# Design review: a nanobody against an archaeal WYL domain-containing protein

The starting design was a 126-residue nanobody (VHH) that laid its three CDR loops across a surface made mostly of β-strands on an archaeal WYL domain-containing protein. All structures and outcomes here are computational predictions, untested by experiment.

Target sequence: MVSLTKAEKDKLKEILTKSKDKEAKEIIKKIDNEKKLKYAYYKKDIKAFLRQAFKEKKKVKIRYYSLSSDEIKWRTVSIYQLGSDFIIAYCHLRNEERTFVTDRISQAAILDESYKIPNG

Starting nanobody sequence: QVQLVESGGGLVQAGGSLRLSCAVSGRTFRTYGYGWFRQAPGKEREFVAGITGFTGRTYVADSAKGRFTISRDNAKNSVYLQMDSLKPEDTALYYCAAARYWNSDTVRDPSSYDYWGQGTQVTVSS

Computed backbone of the complex, before any changes:
């Protein structure tokens, strides 16, 4: 997902306010409610965000390259275990537990939403 | 490094039941995904069932659906395969396997599993 600047958001809301399309109001509401996320881009910072998210039990948004599907996608994950070069997490995009290779994460952002690790 | 030891195989009449056990040694039982595979003489090793380490989600081959159940016991570091309504075509050497890097796209692929047990023989007589 591409982030819009404040100026771009303000211009888009100006255009949508003049529209009579019933969806315009919902789009404006989403723009107004968008939270500003802090993103990590460098490998050291990404690893630090993953450690922090796991310690605090907060979900993390990651941009991940999947070799098996040859796709790059944003995923919201709940981290169950940290390794030195991988994480085990529940992927909310695919609704499944899986391993993510840390080197294939190109961006990360810690979210406010908490999670719990399953008892088994 | 993990070691897997299967047990519980044997001879059983068709329609009967067996429970296979896989004892897992090592520090990180929940780190791995686990699978049961089987191999009959002259055939390739085939997927039977798999289970995740944290959520416990299971995957079962079409040939075993409704008859076989995979489970685990975190306190005993063990994985189980309950086999009911056994048929002669279930006769095979059954292997427990563990995968370090697990996902749903590769769960059925034996080449995705890093550690293998020695196997336990299941023989189903007609």
């Amino acid at each position: 997902m591409v982030s819009l600047t404040k100026a771009e958001k303000d211009k888009l809301k100006e255009i949508l306010t003049k529209s009579k399309d019933k969806e315009a109001k919902e789009i404006i509401k989403k723009i107004d409610n968008e939270k500003k996320l802090k993103y990590a881009y460098y490998k050291k910072d990404i690893k630090a965000f993953l450690r922090q998210a796991f310690k605090e039990k907060k979900k993390v948004k990651i941009r991940y390259y999947s070799l098996s599907s040859d796709e790059i996608k944003w995923r919201t994950v709940s981290i169950y275990q940290l390794g030195s070069d991988f994480i085990i997490a529940y992927c909310h995009l695919r609704n499944e537990e899986r391993t993510f290779v840390t080197d294939r994460i190109s961006q990360a952002a810690i979210l406010d939403e908490s999670y719990k690790i399953p008892n088994g | 490094q993990v070691q897997l030891v299967e047990s519980g195989g044997g001879l059983v009449q068709a329609g009967g039941s067996l429970r296979l056990s896989c004892a897992v040694s090592g520090r990180t039982f929940r780190t791995y995904g686990y699978g049961w595979f089987r191999q009959a003489p002259g055939k390739e090793r085939e997927f039977v069932a798999g289970i995740t380490g944290f959520t416990g989600r299971t995957y079962v081959a079409d040939s075993a659906k409704g008859r076989f159940t995979i489970s685990r016991d975190n306190a005993k570091n063990s994985v189980y395969l309950q086999m009911d309504s056994l048929k002669p075509e279930d006769t095979a050497l059954y292997y427990c396997a563990a995968a370090r890097y697990w996902n749903s796209d590769t769960v059925r692929d034996p080449s995705s599993y890093d550690y293998w047990g020695q196997g336990t023989q299941v023989t189903v007589s007609s």

Residues are numbered sequentially along each chain, without an antibody numbering scheme. In CDR1, T31 rested against target F86 and I88. CDR2 gathered hydrogen bonds around target E97 and set F54 against a largely hydrophobic patch that included target Y80 and I88. In CDR3, W102 paired its backbone with that of target T99, while S104 and D105 made polar contacts around target R94 and E96.

Each candidate was made from and compared with the parent sequence, meaning the best design up to that point.

## 1. Positions 52 and 103

The first candidate combined T to K at position 52 in CDR2 with N to Y at position 103 in CDR3. T52 had leaned on target E97 and hydrogen-bonded to it, whereas N103 only grazed target S68 and R98.

The pair ranked worse and was dropped. K52 formed a salt bridge with target E96 and bonded to the E97 backbone, and Y103 lay against target T99 and V101. However, binder T31 and F54 lost contacts with target Q81, and binder G53 lost its bond to E97. Those losses may have outweighed the gains, though neither substitution can be singled out.

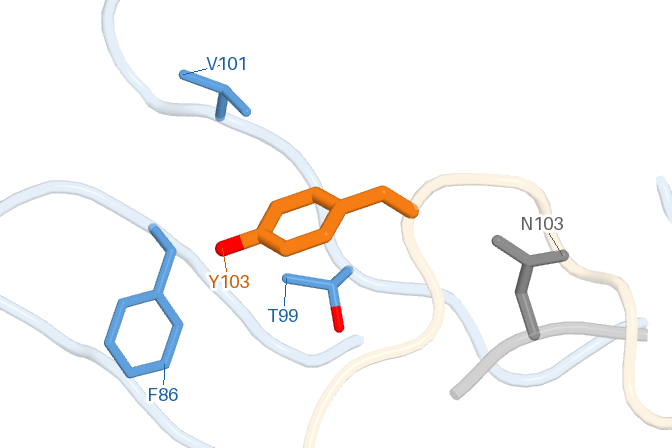
N to Y at position 103 near target F86, T99 and V101, with the old binder overlaid on the new pose (old side chain gray, new orange, target residues blue). Each close-up shows one of several predicted models, with close polar atoms joined by dashes; some don't hold up in repeat predictions, and the text doesn't count them.

## 2. Position 103

The next substitution was N to I at position 103 alone, placing a branched hydrocarbon where asparagine had brushed target S68 and R98.

Predicted affinity fell sharply, and the parent sequence was kept. The nanobody could no longer be placed reliably on the target. So light an original contact does not explain this, but asparagine may support a CDR3 conformation that β-branched isoleucine disfavors.

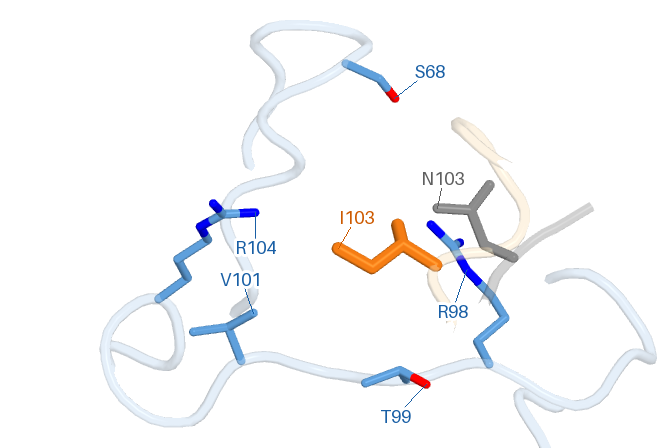
N to I at position 103, with target S68, R98, T99, V101 and R104.

## 3. Position 103

N to R at position 103 exchanged the same lightly engaged amide for a long, positively charged side chain.

This candidate scored far below the parent sequence and was set aside, with no dependable pose to inspect. Repulsion from target R98 is possible, although the result with uncharged isoleucine suggests that losing asparagine itself mattered. Bulk alone seems an unlikely cause, since the tyrosine candidate had retained a pose.

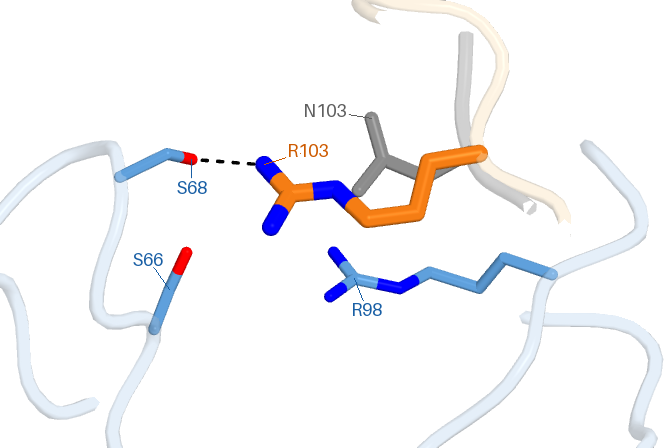
N to R at position 103, with target S66, S68 and R98.

## 4. Positions 100 and 104

Two CDR3 substitutions came together: R to T at position 100 and S to R at position 104. R100 had skimmed target T99, and S104 had hydrogen-bonded to target R94 and E96.

Predicted binding was much weaker, so neither was retained. The docking was uncertain. An arginine in place of the small serine could crowd and repel target R94, but the loss of binder R100 may also have contributed.

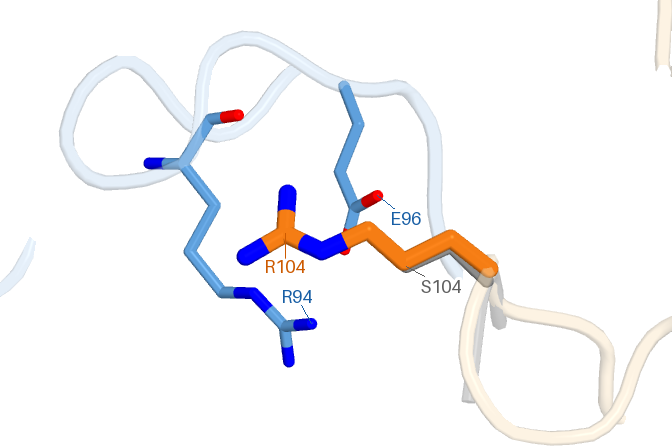
S to R at position 104 beside target R94 and E96, with the variant overlaid on the earlier design's pose.

## 5. Position 54

In CDR2, F to R at position 54 replaced a ring that had nestled among target Y80, Q81, I88, E97 and I117.

The candidate ranked far worse, and F54 stayed. No convincing complex emerged. A likely reason is that this largely nonpolar patch offers little compensation for stripping water from a charged side chain.

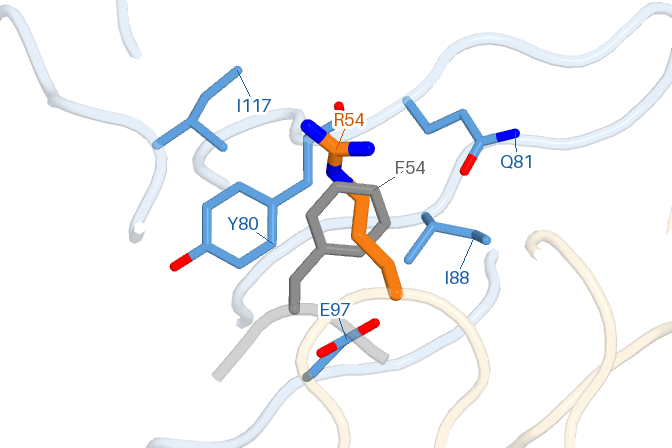
F to R at position 54, with target Y80, Q81, I88, E97 and I117.

## 6. Positions 54 and 105

Here F to N at position 54 accompanied D to F at position 105. F54 had covered the patch around target Y80 and I88, and D105 in CDR3 had formed a salt bridge with target R94.

The modelled interface deteriorated severely, and the parent sequence stood. With the binding mode unresolved, new contacts could not be assigned. Removing the hydrophobic ring, the acidic partner for R94, or both could account for the result.

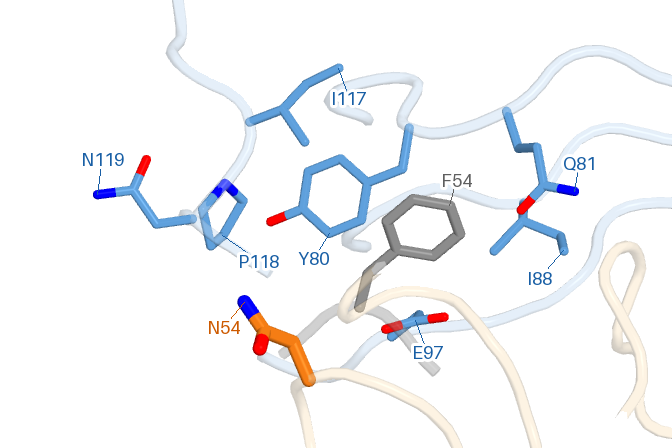
F to N at position 54, with target Y80, Q81, I88, E97, I117, P118 and N119.

## 7. Position 55

T to A at position 55 trimmed a CDR2 residue that had touched target Y80 and Y90 and bonded to target E97 through both backbone and side chain.

Predicted affinity rose, and A55 entered the parent sequence. Alanine itself scarcely reached E97, and binder R30, T31 and T52 lost hydrogen bonds. Meanwhile, binder W102 settled against target I88, E97 and T99. The smaller residue may have let the nanobody reseat, trading polar contacts for better burial of the tryptophan.

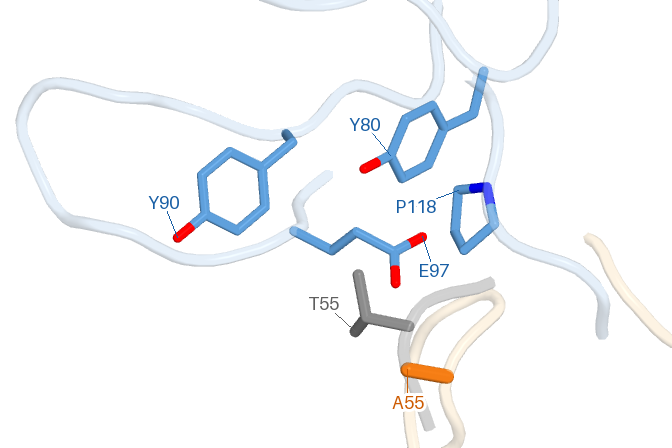
T to A at position 55, with target Y80, Y90, E97 and P118.

## 8. Positions 102 and 104

This candidate carried W to R at position 102 and S to Q at position 104. W102 had spanned target I88, E97, R98 and T99 while pairing with the T99 backbone, and S104 had bonded to target R94 and E96.

It scored far below the parent sequence and was discarded. No trustworthy pose was found. Losing the broad indole surface is a plausible cause, though the longer side chain at 104 could share responsibility.

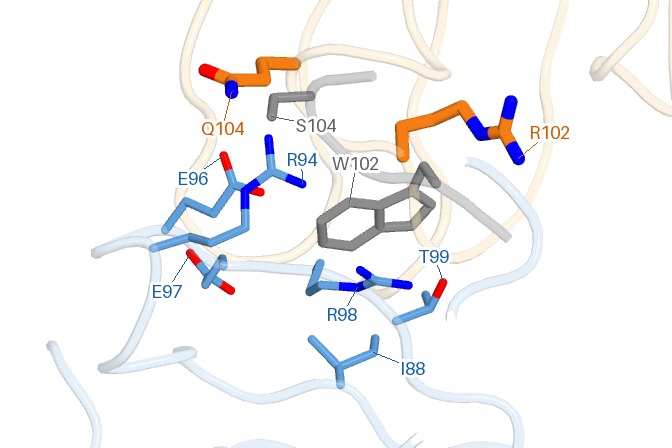
W to R at position 102 and S to Q at position 104, overlaid on the earlier design's pose, with target I88, R94, E96, E97, R98 and T99.

## 9. Position 53

G to P at position 53 put a rigid ring into CDR2, where glycine by then had only a marginal contact with target E97.

The ranking was essentially unchanged, and the parent sequence kept glycine. P53 met target I88, binder T52 re-engaged E97, and binder Y101 touched target T99. In exchange, binder T31 and W102 lost their packing against I88, and W102 also left E97. The gains and losses appear to have cancelled.

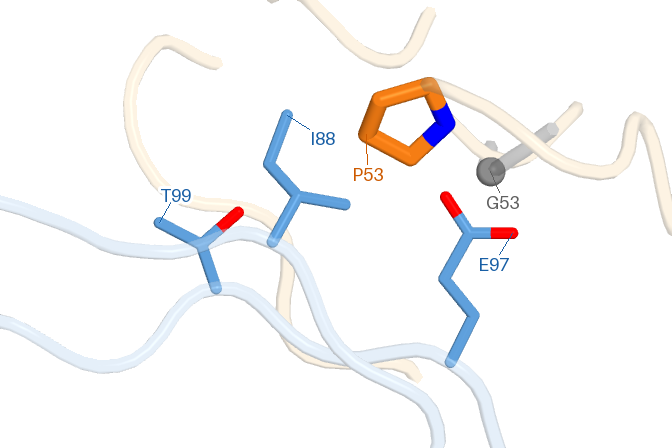
G to P at position 53, with target I88, E97 and T99.

## 10. Position 54

F to L at position 54 substituted a smaller aliphatic group for the ring lying against target Y80, Q81, I88 and I117.

The candidate ranked better and became the parent sequence. L54 preserved the backbone hydrogen bond to target E97 but packed only against Y80, so the contacts do not explain the gain. Set beside the arginine and asparagine candidates, the result suggests that the site favored hydrophobic character without requiring an aromatic ring.

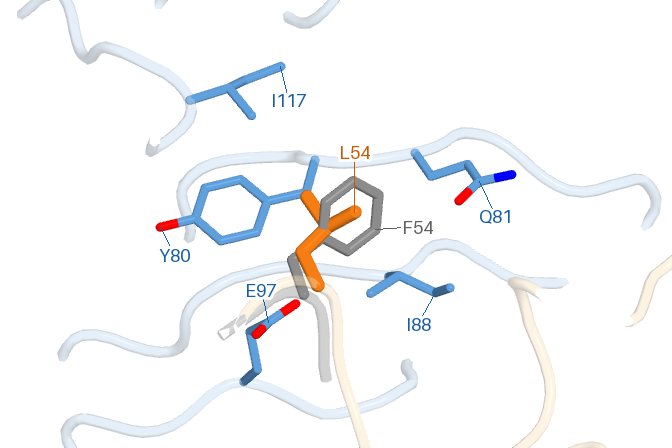
F to L at position 54, with target Y80, Q81, I88, E97 and I117.

## 11. Positions 54 and 107

L to I at position 54 was paired with V to L at position 107. L54 had contacted target Y80 and E97, while V107 in CDR3 had no consistent target partner.

The modelled interface improved, and both substitutions were carried forward. I54 kept leucine's contacts and also reached target Q81 and I88. Binder T52 regained its hold on E97, although binder R57 lost a salt bridge to target E96. Isoleucine's branching may fit the patch better, but L107, which stayed off the target, could have helped indirectly.

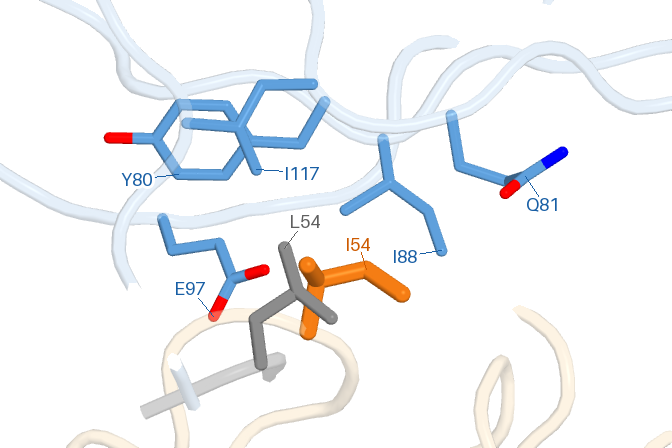
L to I at position 54, with target Y80, Q81, I88, E97 and I117.

## 12. Position 101

In CDR3, Y to D at position 101 replaced a tyrosine that had hydrogen-bonded to target D85 and rested on target F86 and V101.

Predicted affinity fell steeply, so Y101 remained. D101 made a hydrogen bond to target T99 and a salt bridge with target R104, while binder T52 lost its packing against E97. The new polar contacts probably could not make up for the ring's coverage of a hydrophobic surface, and nearby D85 may have disfavored another negative charge.

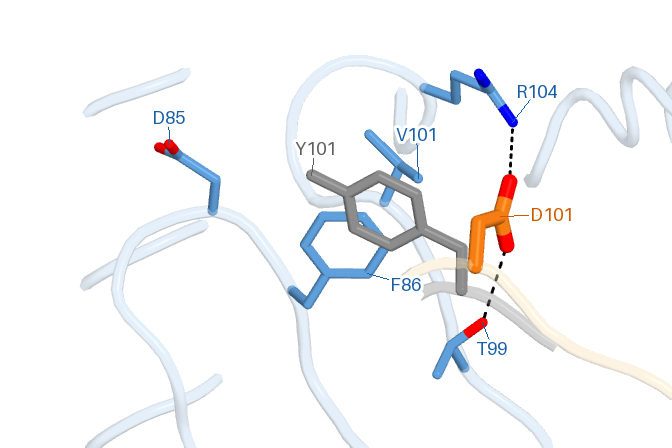
Y to D at position 101, with target D85, F86, T99, V101 and R104.

## 13. Positions 55 and 101

A to T at position 55 was combined with Y to D at position 101. In the parent sequence, the A55 backbone bonded to target E97, and Y101 engaged target D85, F86 and V101.

The combination ranked far worse and was not adopted. T55 added a side-chain hydrogen bond to E97 and lay against target Y80, E97 and P118. D101 again met target T99 and R104. Aspartate alone had already caused a large fall, so it probably dominated here, and threonine's extra contacts did not rescue it.

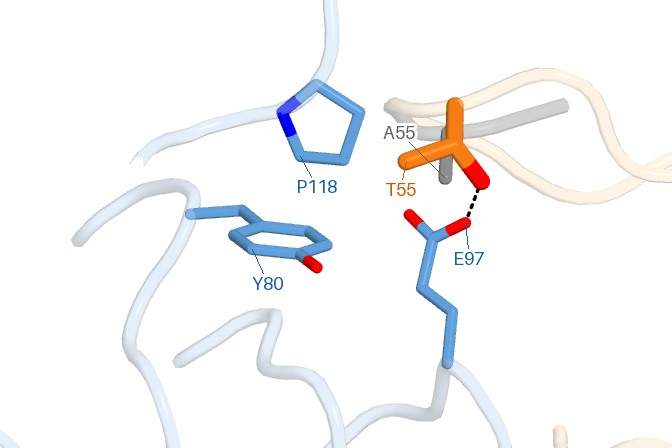
A to T at position 55, with target Y80, E97 and P118.

## 14. Positions 34 and 53

This candidate joined Y to M at position 34 in CDR1 with G to P at position 53. Y34 had made no lasting contact with the target, and G53 had only brushed target E97.

Predicted binding was stronger, and both substitutions passed into the parent sequence. M34 stayed clear of the interface and P53 merely grazed target I88 and E97, so direct contacts offer little explanation. Proline had been neutral in an earlier background. The gain could therefore reflect an internal effect of methionine, a better match between proline and the neighboring I54, or both.

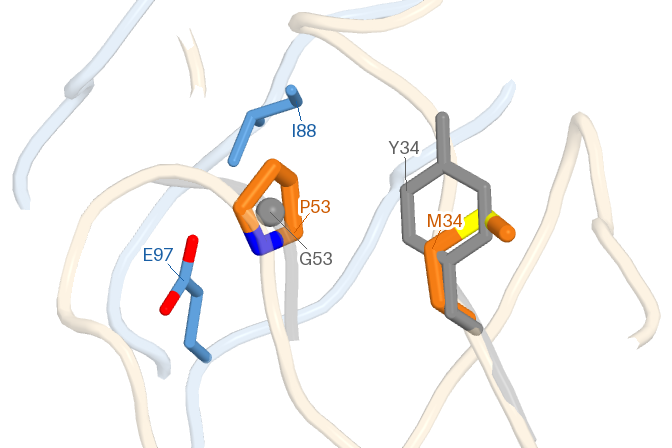
G to P at position 53 and Y to M at position 34, with target I88 and E97.

## 15. Positions 53 and 104

P to L at position 53 came with S to E at position 104. P53 had lightly touched target I88 and E97, while S104 had sat against target E96, bonding to it through backbone and side chain.

The candidate scored far below the parent sequence, which was retained. Its placement on the target was unreliable. Glutamate would be expected to repel E96, and leucine may have loosened or crowded CDR2, but the two effects were not separated.

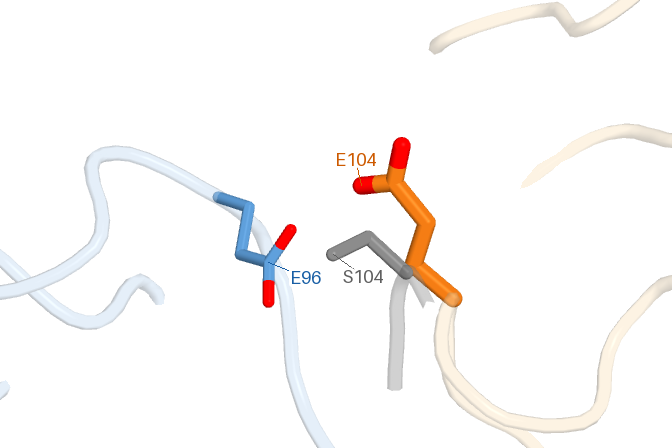
S to E at position 104, beside target E96.

## The best design and what the target favors

Candidate 14 was the best overall, ranking far better than the starting design and giving a confidently predicted interface. It carried Y to M at position 34, G to P at position 53, F to I at position 54, T to A at position 55 and V to L at position 107.

Final nanobody sequence: QVQLVESGGGLVQAGGSLRLSCAVSGRTFRTYGMGWFRQAPGKEREFVAGITPIAGRTYVADSAKGRFTISRDNAKNSVYLQMDSLKPEDTALYYCAAARYWNSDTLRDPSSYDYWGQGTQVTVSS

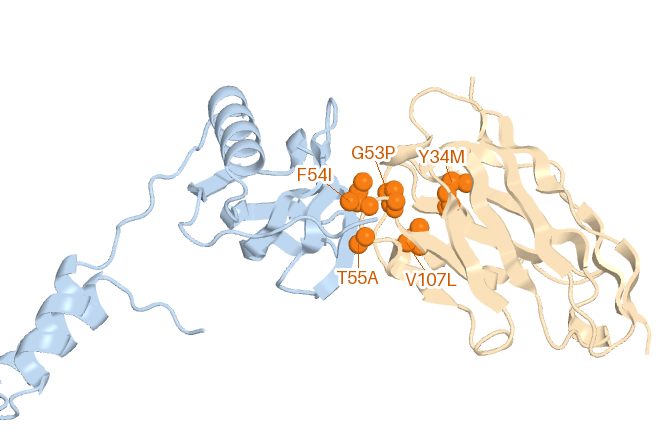
The whole final complex, with the target pale blue, the binder pale orange and side chains that differ from the start shown as orange spheres.

The predictions favored a binder that covered the hydrophobic face of the target's strands while hydrogen-bonding to target E96, E97 and T99. In CDR2, that meant an aliphatic side chain at 54 against target Y80 and I88, a small residue at 55, and bonds to E97 from T52 and the loop backbone. In CDR1, T31 covered target F86 and I88. Binder M34, P53 and L107 belonged to improving pairs, but their individual benefit remained unproven.

In CDR3, the predictions favored aromatic residues at 101 and 102, with tyrosine against target D85, F86 and V101, and tryptophan over target I88 and E97 through T99. Small polar residues followed, with N103 beside target R98 and S104 bonded to target E96.

They disfavored arginine at 54, aspartate at 101, and isoleucine or arginine at 103. Asparagine at 54, arginine at 102 and every larger residue tried at 104 also ranked poorly, though only in paired substitutions. Overall, the modelled interface appeared to reward well-fitted hydrophobic packing more than added hydrogen bonds or salt bridges.